# Nanobody Substitutions Against Reductive Dehalogenase Subunit A

Target, reductive dehalogenase subunit A from bacteria: MTVTRFQDFPLADRDREWDGDSAEQRVRKWAGAEDEPNAAYRDAHVWYDGEKPENFTSYKLLFADVIGGELKAVPRAVMAAGNVMQGGRGGVDLPPGDIDRVKNHLARYYQKMGETAPWDR

Starting nanobody, numbered sequentially along the chain: DVQLVESGGGLVQAGGSLRVSCAASGRTSSIYYMGWFRQAPGKEREFVAAIHSQFRFTYYADSVKGRFTISRDSAKNTVYLQMNSLKPEDTAVYYCAASRGGYSTYVNLESLYNYWGQGTQVTVSS

The two are predicted to dock like this:
């Protein structure tokens, strides 16, 4: 089970609306991953289950979209993911050993946006 | 402005499997959580499973972990609950629920959910 490497994708406009279903479909097509996941599809997510990489449901926390033919990190998606990661008492359904690494990955996009991640405030 | 319709309930022998479905219609673009609750006769309704539609997090009650799997088909706005290794204790009306609460992680609380289906009966015989 693993956190994806930070790829430092360019940011989309800060106020661009983000729809996870539509973004996933564009990312899947852009990556050439319509039949099965591949490395390009994986890189658009913060986390994936490395023991079952062939399943689309193994990939969690999509944060990117394809804009003008280019994969970009979407600020609204990053902020939505960050809010989910703050979690109540139940936390998120991720391996405990991956939680800090996921937060660190997201925090780098927060920093790129000129923001502070919620857990660092 | 969102309607939820469950289907797939029925009678099954202990140890068997059953899949229930919940189709969402209406203004679904702002629904972030969909889940299942169940209510057995004479008992309070209890949380079973939930899924975060955009980030694919799944959540399960301890009593069903390893036996039940929640999944979502975004093209059909449909959530499935695959129930394997069924026990008589799983007998209940299963309710689909949906929430606009995009940032809450208390997915097991009924108050999170804005929309509810009418329920589908699952009966597990010994």
């Amino acid at each position: 089970m693993t956190v994806t490497r930070f790829q430092d994708f360019p940011l989309a406009d800060r106020d661009r609306e983000w729809d996870g279903d539509s973004a996933e479909q564009r990312v899947r097509k852009w990556a050439g991953a319509e039949d099965e996941p591949n490395a390009a599809y994986r890189d658009a997510h913060v986390w994936y289950d490395g023991e079952k990489p062939e399943n689309f449901t193994s990939y969690k926390l999509l944060f990117a979209d394809v804009i003008g033919g280019e994969l970009k990190a979407v600020p609204r998606a990053v902020m939505a993911a960050g809010n989910v990661m703050q979690g109540g008492r139940g936390g998120v359904d991720l391996p405990p050993g991956d939680i800090d690494r996921v937060k660190n990955h997201l925090a780098r996009y927060y920093q790129k946006m000129g923001e502070t991640a919620p857990w660092d405030r | 402005d969102v309607q939820l319709v469950e289907s797939g309930g029925g009678l099954v022998q202990a140890g068997g499997s059953l899949r229930v479905s919940c189709a969402a219609s209406g203004r679904t673009s702002s629904i972030y959580y969909m889940g299942w609750f169940r209510q057995a006769p004479g008992k309070e309704r209890e949380f079973v499973a939930a899924i975060h539609s955009q980030f694919r997090f799944t959540y399960y009650a301890d009593s069903v972990k390893g036996r039940f799997t929640i999944s979502r088909d975004s093209a059909k706005n449909t959530v499935y609950l695959q129930m394997n290794s069924l026990k008589p204790e799983d007998t209940a009306v299963y309710y689909c629920a949906a929430s606009r609460g995009g940032y809450s992680t208390y997915v097991n609380l009924e108050s999170l959910y804005n929309y509810w289906g009418q329920g589908t009966q699952v009966t597990v015989s010994s």

Every structure and binding effect described here is a computed prediction, not a laboratory measurement.

## Serine in place of Gly101, phenylalanine in place of Tyr103

How does a CDR3 mutant with serine in place of Gly101 and phenylalanine in place of Tyr103 compare with the starting design?

Its predicted binding is improved, so both substitutions are carried forward. Tyr103 packs against the target's Ala80 and Asn83; Phe103 keeps Asn83 and exchanges Ala80 for Val84. Losing the polar hydroxyl may suit that nonpolar valine. Residue 101 has no steady target contact in either form, but the two substitutions were not separated.

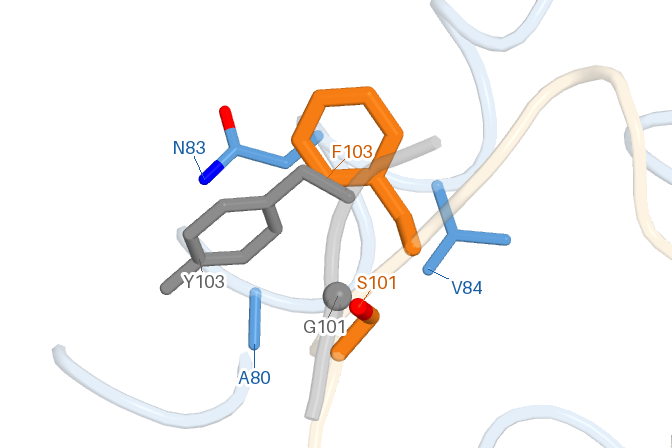
Serine in place of Gly101 and phenylalanine in place of Tyr103, near the target's Ala80, Asn83 and Val84 (old side chains gray, new ones orange, target residues blue). In every panel, a dashed line is a polar contact in that particular model; the text counts only contacts that most of the models share.

## Lysine in place of Arg56, tyrosine in place of Phe103

What follows from lysine in place of Arg56, in CDR2, and tyrosine in place of Phe103?

The mutant ranks far lower, and the incumbent stays. Arg56 forms a salt bridge with the target's Glu24 and hydrogen bonds to Tyr41 and the backbones of Phe56 and Tyr59, despite the like charge of Arg28 nearby. The mutant has no reliably modelled placement, so its contacts cannot be compared. Lysine keeps the positive charge but can form fewer hydrogen bonds at once, a likely part of the loss.

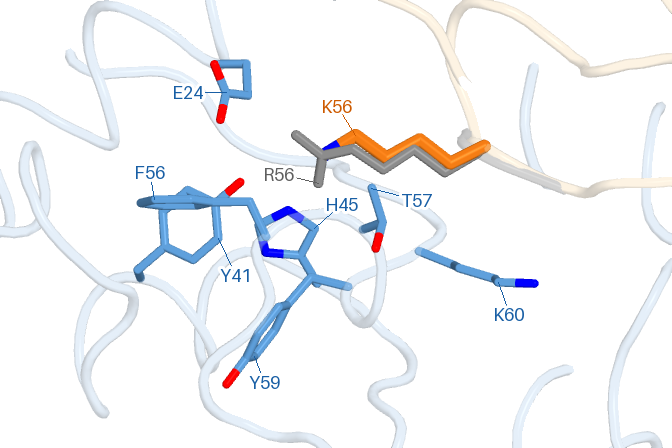
Lysine in place of Arg56, with the target's Glu24, Tyr41, His45, Phe56, Thr57, Tyr59 and Lys60.

## Serine in place of Phe57, aspartate in place of Thr58, histidine in place of Gly102

Can the interface take serine in place of Phe57, aspartate in place of Thr58 and histidine in place of Gly102?

Predicted binding is greatly reduced, and none of the three is kept. In the incumbent, Phe57 packs on the target's Lys60, Leu61, Val84, Val92, Asp93 and Leu94, Thr58 hydrogen-bonds to Asp93, and Gly102 only grazes Val84. The model gives the mutant no dependable pose. Aspartate at 58 would probably repel the target's Asp93, though the blame cannot be divided.

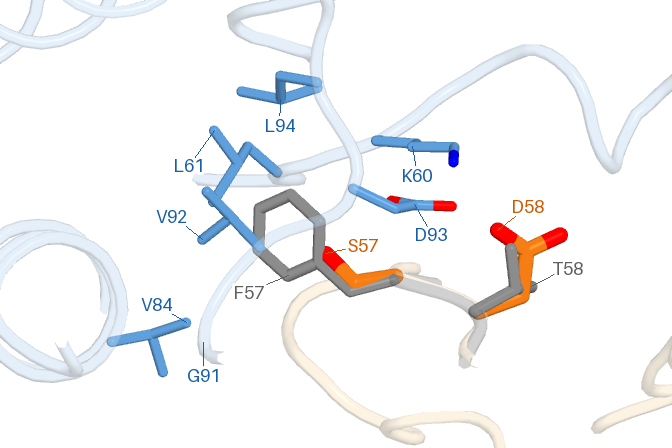
Serine in place of Phe57 and aspartate in place of Thr58, laid onto the earlier pose beside the target's Lys60, Leu61, Val84, Gly91, Val92, Asp93 and Leu94.

## Tyrosine in place of Phe55, glycine in place of Arg56, serine in place of Phe57

What if three neighbors in CDR2 change together: tyrosine in place of Phe55, glycine in place of Arg56 and serine in place of Phe57?

This mutant falls far below the incumbent, which is retained. Phe55 packs on the target's Leu61, Ala80, Ala81 and Val84, and its backbone hydrogen-bonds with that of Leu61. Beside it sit the polar contacts of Arg56 and the broad packing of Phe57. No trustworthy pose emerges for the mutant. Glycine has no side chain to replace arginine's contacts, which probably contributes.

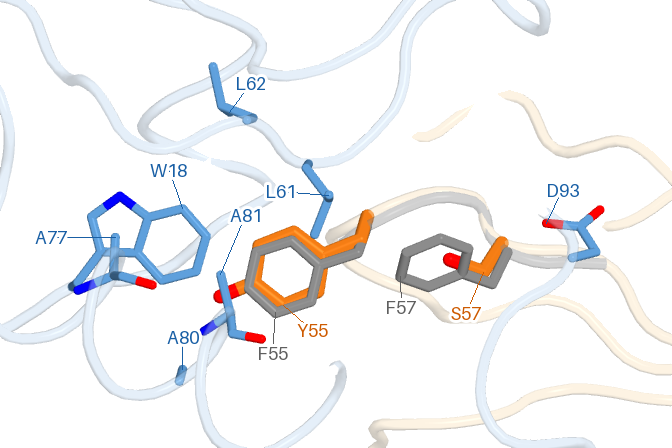
Tyrosine in place of Phe55 and serine in place of Phe57, laid onto the earlier pose beside the target's Trp18, Leu61, Leu62, Ala77, Ala80, Ala81 and Asp93.

## Lysine in place of Tyr59, tyrosine in place of Phe103

Where does a mutant rank with lysine in place of Tyr59, at the end of CDR2, and tyrosine in place of Phe103?

It ranks lower, so the incumbent remains. Tyr59 packs on the target's Gly91 and hydrogen-bonds to its backbone; Lys59 makes no steady contact. Tyr103 has only light contact with Asn83 and Gln86, where Phe103 packs on Asn83 and Val84. Lysine lacks an aromatic ring, which may explain the lost packing at 59.

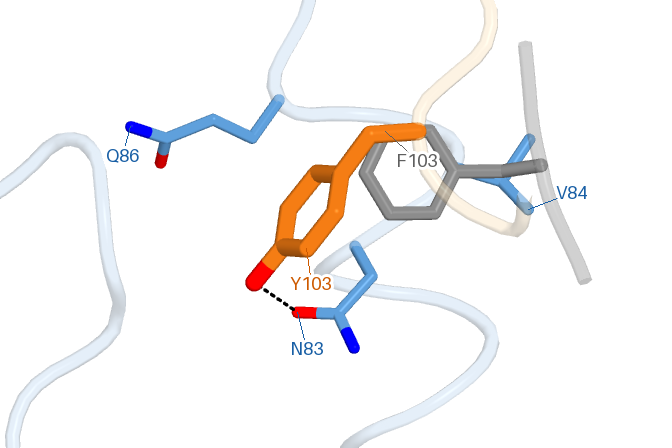
Tyrosine in place of Phe103, with the target's Asn83, Val84 and Gln86.

## Arginine in place of Phe57, tyrosine in place of Phe103, phenylalanine in place of Leu112

What is the effect of arginine in place of Phe57, tyrosine in place of Phe103 and phenylalanine in place of Leu112?

Predicted binding is much reduced, and the incumbent stands. Phe57 lies among the target's Leu61, Val84, Val92 and Leu94, with Lys60 and Asp93 also in contact. Leu112, in CDR3, has no steady contact to lose. The mutant's pose is too uncertain to read, but a charged arginine probably fits poorly among so many nonpolar side chains.

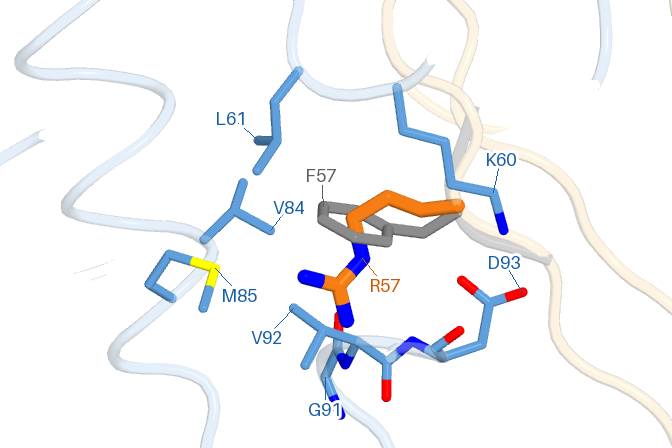
Arginine in place of Phe57, laid onto the earlier pose beside the target's Lys60, Leu61, Val84, Met85, Gly91, Val92 and Asp93.

## Glycine in place of Arg56, arginine in place of Thr105, arginine in place of Glu110

Do arginine in place of Thr105 and arginine in place of Glu110, both in CDR3, combine well with glycine in place of Arg56?

No: the mutant ranks far lower and nothing is carried forward. Arg56 supplies the salt bridge to the target's Glu24, Thr105 packs on Gly87, and Glu110 has no steady contact. Without a reliable pose, the new arginines cannot be judged. The missing side chain at 56 is a plausible cause, not an isolated one.

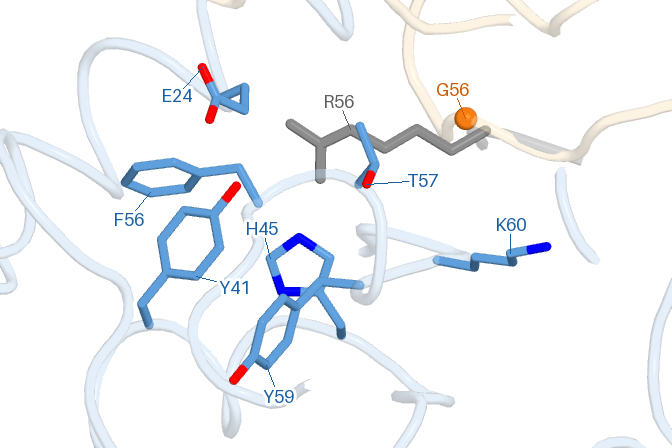
Glycine in place of Arg56, laid onto the earlier pose beside the target's Glu24, Tyr41, His45, Phe56, Thr57, Tyr59 and Lys60.

## Leucine in place of Phe57, lysine in place of Gly102, lysine in place of Thr105

How does the incumbent compare with a mutant carrying leucine in place of Phe57, lysine in place of Gly102 and lysine in place of Thr105?

The mutant ranks far higher and becomes the new incumbent, with all three substitutions. Leu57 still packs on the target's Lys60, Leu61, Val84, Val92 and Leu94, giving up only Asp93. Lys102 grazes Val84 as glycine did, while Lys105 lightly touches Gln86, Gly87 and Gly90. Leucine is smaller but still nonpolar, which may suit this surface; credit remains shared.

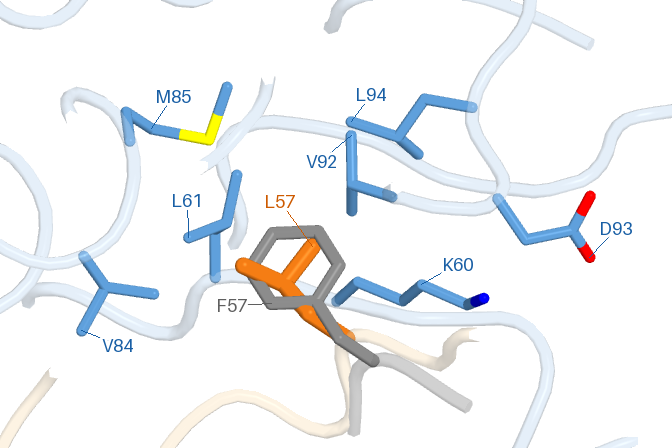
Leucine in place of Phe57, with the target's Lys60, Leu61, Val84, Met85, Val92, Asp93 and Leu94.

## Aspartate in place of Phe55, alanine in place of Ser104

What happens with aspartate in place of Phe55 and alanine in place of Ser104?

Predicted binding drops sharply, and the incumbent holds. Phe55 now packs on the target's Trp18 as well as Leu61, Ala80, Ala81 and Val84, whereas Ser104 makes only slight contact with Gly87. The mutant has no dependable pose. A negative charge among these largely nonpolar residues is the likelier problem.

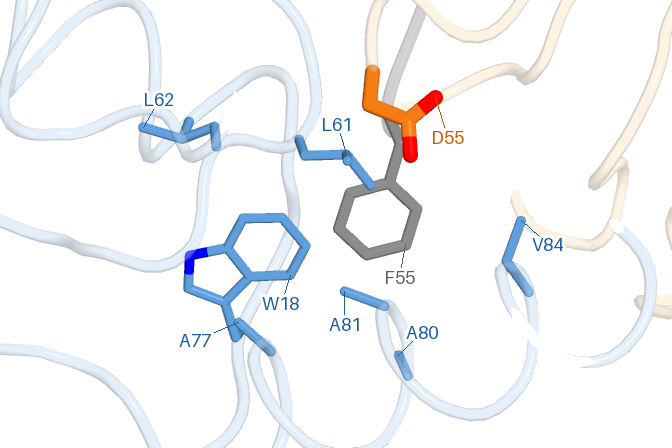
Aspartate in place of Phe55, laid onto the earlier pose beside the target's Trp18, Leu61, Leu62, Ala77, Ala80, Ala81 and Val84.

## Tyrosine in place of Phe55, isoleucine in place of Thr58

Does CDR2 accept tyrosine in place of Phe55 together with isoleucine in place of Thr58?

The mutant ranks far lower and is set aside. Yet Tyr55 keeps all of Phe55's contacts and adds hydrogen bonds to the target's Trp18 and the backbones of Ala77 and Ala81. Ile58 packs on Asp93 but loses threonine's hydrogen bond to Lys60, and the binder's Arg72 loses its salt bridge with Asp21. These losses may matter, but the contacts do not fully explain so large a fall.

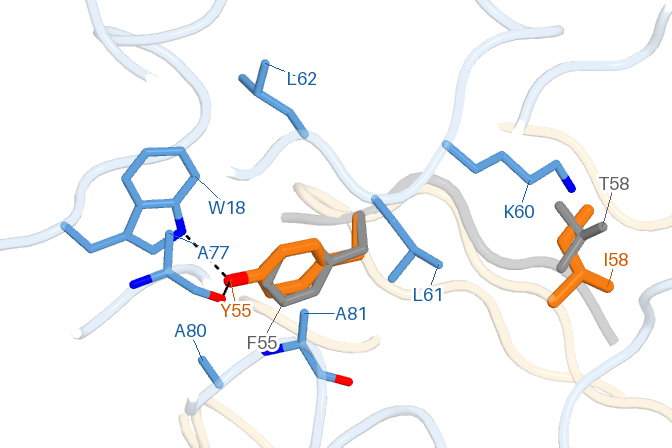
Tyrosine in place of Phe55 and isoleucine in place of Thr58, with the target's Trp18, Lys60, Leu61, Leu62, Ala77, Ala80 and Ala81.

## Phenylalanine in place of Leu57, glutamine in place of Tyr59

What does a mutant gain or lose with phenylalanine in place of Leu57 and glutamine in place of Tyr59?

Predicted binding is reduced, so leucine and tyrosine stay. Phe57 still packs on the target's Leu61, Val84, Val92 and Leu94 but loses Lys60. Gln59 gives up tyrosine's packing on Val92, plausibly because it is polar and has no ring. Thr58 gains hydrogen bonds to Asp93, without rescuing the ranking.

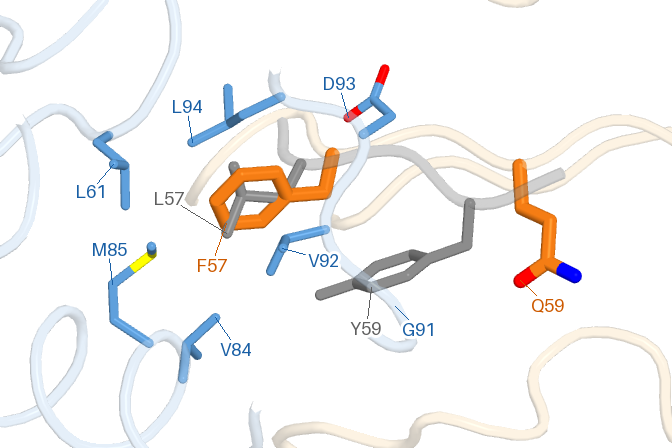
Phenylalanine in place of Leu57 and glutamine in place of Tyr59, with the target's Leu61, Val84, Met85, Gly91, Val92, Asp93 and Leu94.

## Asparagine in place of Ser53, tryptophan in place of Gln54

How does the interface respond to asparagine in place of Ser53 and tryptophan in place of Gln54, both in CDR2?

This mutant ranks higher than the incumbent and replaces it, keeping both substitutions. Gln54 packs on the target's Trp18 and hydrogen-bonds to the backbone of Gly20. Trp54 gives up that bond but packs on Trp18, Asp19 and Gly20, probably helped by its large aromatic surface. Asn53, like serine, barely reaches Asp21.

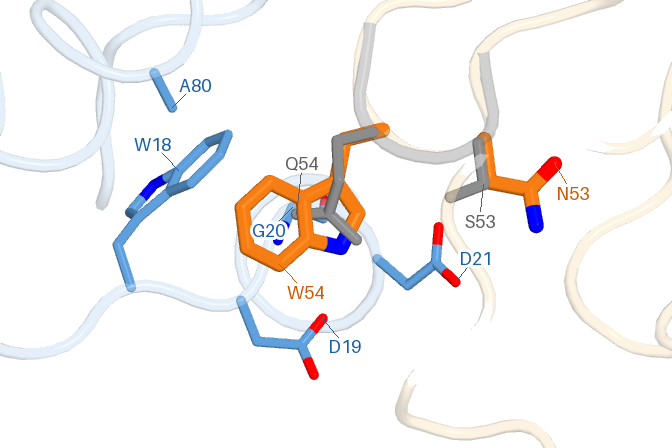
Tryptophan in place of Gln54 and asparagine in place of Ser53, with the target's Trp18, Asp19, Gly20, Asp21 and Ala80.

## Lysine in place of Arg56, phenylalanine in place of Tyr59

Can lysine in place of Arg56 work alongside phenylalanine in place of Tyr59?

The mutant ranks lower, leaving the incumbent in place. Lys56 keeps a hydrogen bond to the backbone of the target's Phe56 but loses the salt bridge with Glu24 and the bonds to Tyr41 and the Tyr59 backbone. Phe59 still packs on Val92 and adds Gly87. Lysine's smaller capacity for hydrogen bonding fits the losses at 56.

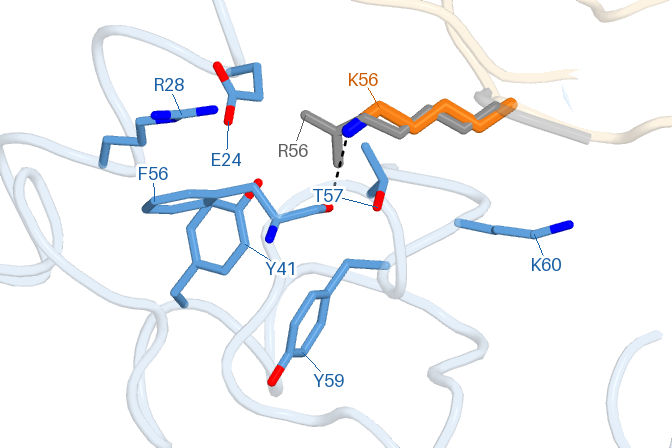
Lysine in place of Arg56, with the target's Glu24, Arg28, Tyr41, Phe56, Thr57, Tyr59 and Lys60.

## Glutamine in place of Asn53, glutamine in place of Phe55

What comes of glutamine in place of Asn53 and glutamine in place of Phe55?

Predicted binding is far weaker, and the incumbent is unchanged. Asn53 has little contact to lose, while Phe55 packs on the target's Trp18, Leu61, Ala80, Ala81 and Val84. No firm pose is available for the mutant. Glutamine's polar side chain is probably a poor substitute for an aromatic ring here.

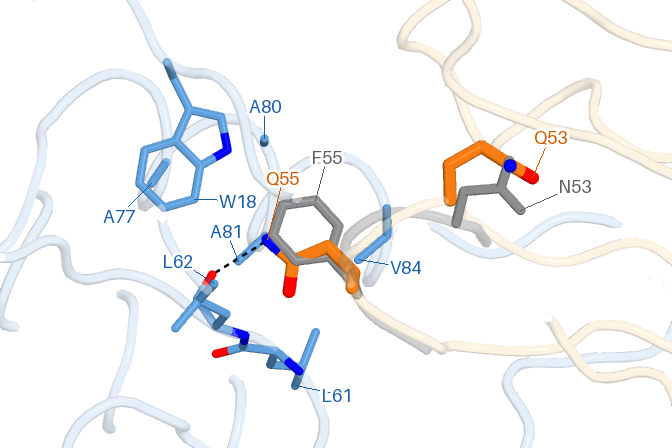
Glutamine in place of Phe55 and glutamine in place of Asn53, with the target's Trp18, Leu61, Leu62, Ala77, Ala80, Ala81 and Val84.

## Methionine in place of Trp54, serine in place of Lys105

How does a mutant fare with methionine in place of Trp54 and serine in place of Lys105?

It ranks far lower, so tryptophan and lysine remain. Met54 keeps packing on the target's Trp18 but loses Asp19 and Gly20. Lys105 packs on Gly87 and pairs backbone to backbone with Gly88; Ser105 has only faint contacts with Gly87, Arg89 and Gly90. Both new side chains are smaller, consistent with the reduced packing.

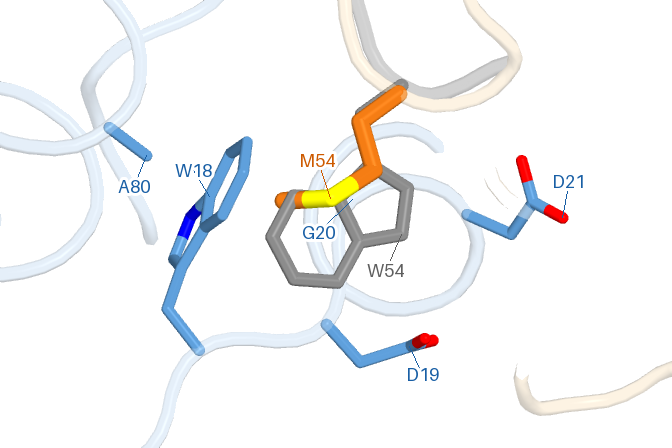
Methionine in place of Trp54, with the target's Trp18, Asp19, Gly20, Asp21 and Ala80.

## Tyrosine in place of Leu57, isoleucine in place of Phe103

What is the result of tyrosine in place of Leu57 and isoleucine in place of Phe103?

Predicted binding is greatly reduced, and the incumbent is kept. Leu57 packs on the target's Leu61, Val84, Met85, Val92 and Leu94, and Phe103 on Asn83 and Val84. The mutant's pose is not dependable. Tyrosine would bring a polar hydroxyl to a mostly nonpolar surface, a possible cause, but the change at 103 may share it.

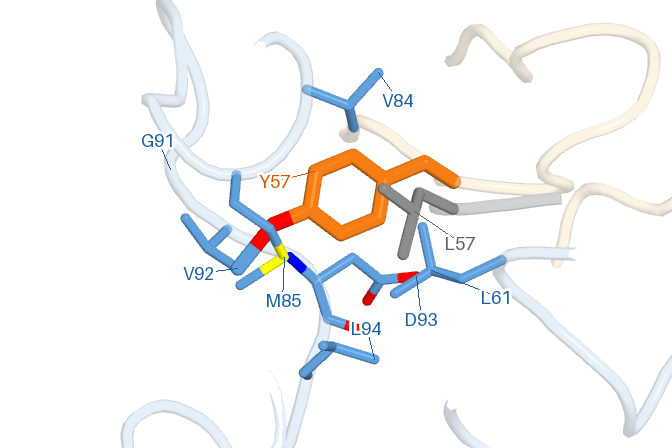
Tyrosine in place of Leu57, with the target's Leu61, Val84, Met85, Gly91, Val92, Asp93 and Leu94.

## The best design

The best design is the mutant that introduced Asn53 and Trp54, which also carries Leu57, Ser101, Lys102, Phe103 and Lys105. It ranks far higher than the start: DVQLVESGGGLVQAGGSLRVSCAASGRTSSIYYMGWFRQAPGKEREFVAAIHNWFRLTYYADSVKGRFTISRDSAKNTVYLQMNSLKPEDTAVYYCAASRSKFSKYVNLESLYNYWGQGTQVTVSS

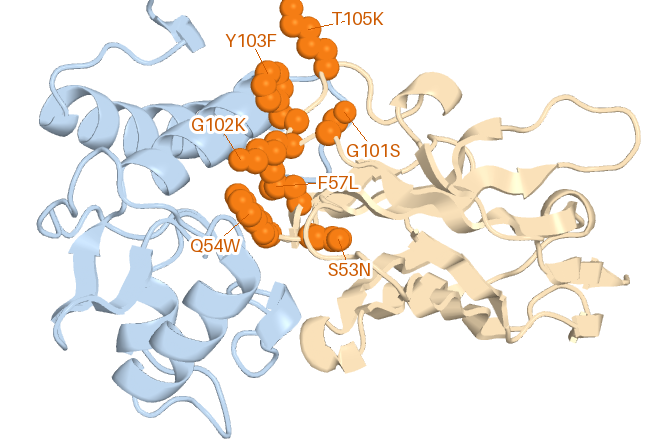
The whole final complex, with the target pale blue, the binder pale orange and the side chains that differ from the start shown as orange spheres.

## What this target wants from a binder

The predictions favor a CDR2-centered interface. Position 55 calls for phenylalanine against Trp18, Leu61, the alanines and Val84; mutants with tyrosine, aspartate or glutamine there all rank far lower, always with other changes. Position 57 wants a nonpolar side chain, with leucine the best supported; serine, arginine and tyrosine are best avoided.

Arginine at 56 appears valuable for Glu24 and the hydrogen bonds around it, since mutants with lysine or glycine rank lower. Tryptophan at 54 suits Trp18, Asp19 and Gly20. Threonine at 58 and tyrosine at 59 are the safer choices, and aspartate at 58 risks repulsion from Asp93.

In CDR3, phenylalanine at 103 is favored beside Asn83 and Val84, and lysine at 105 beside Gly87 and Gly88. Because every mutant combined substitutions, these remain preferences for whole designs, not proven effects of single residues.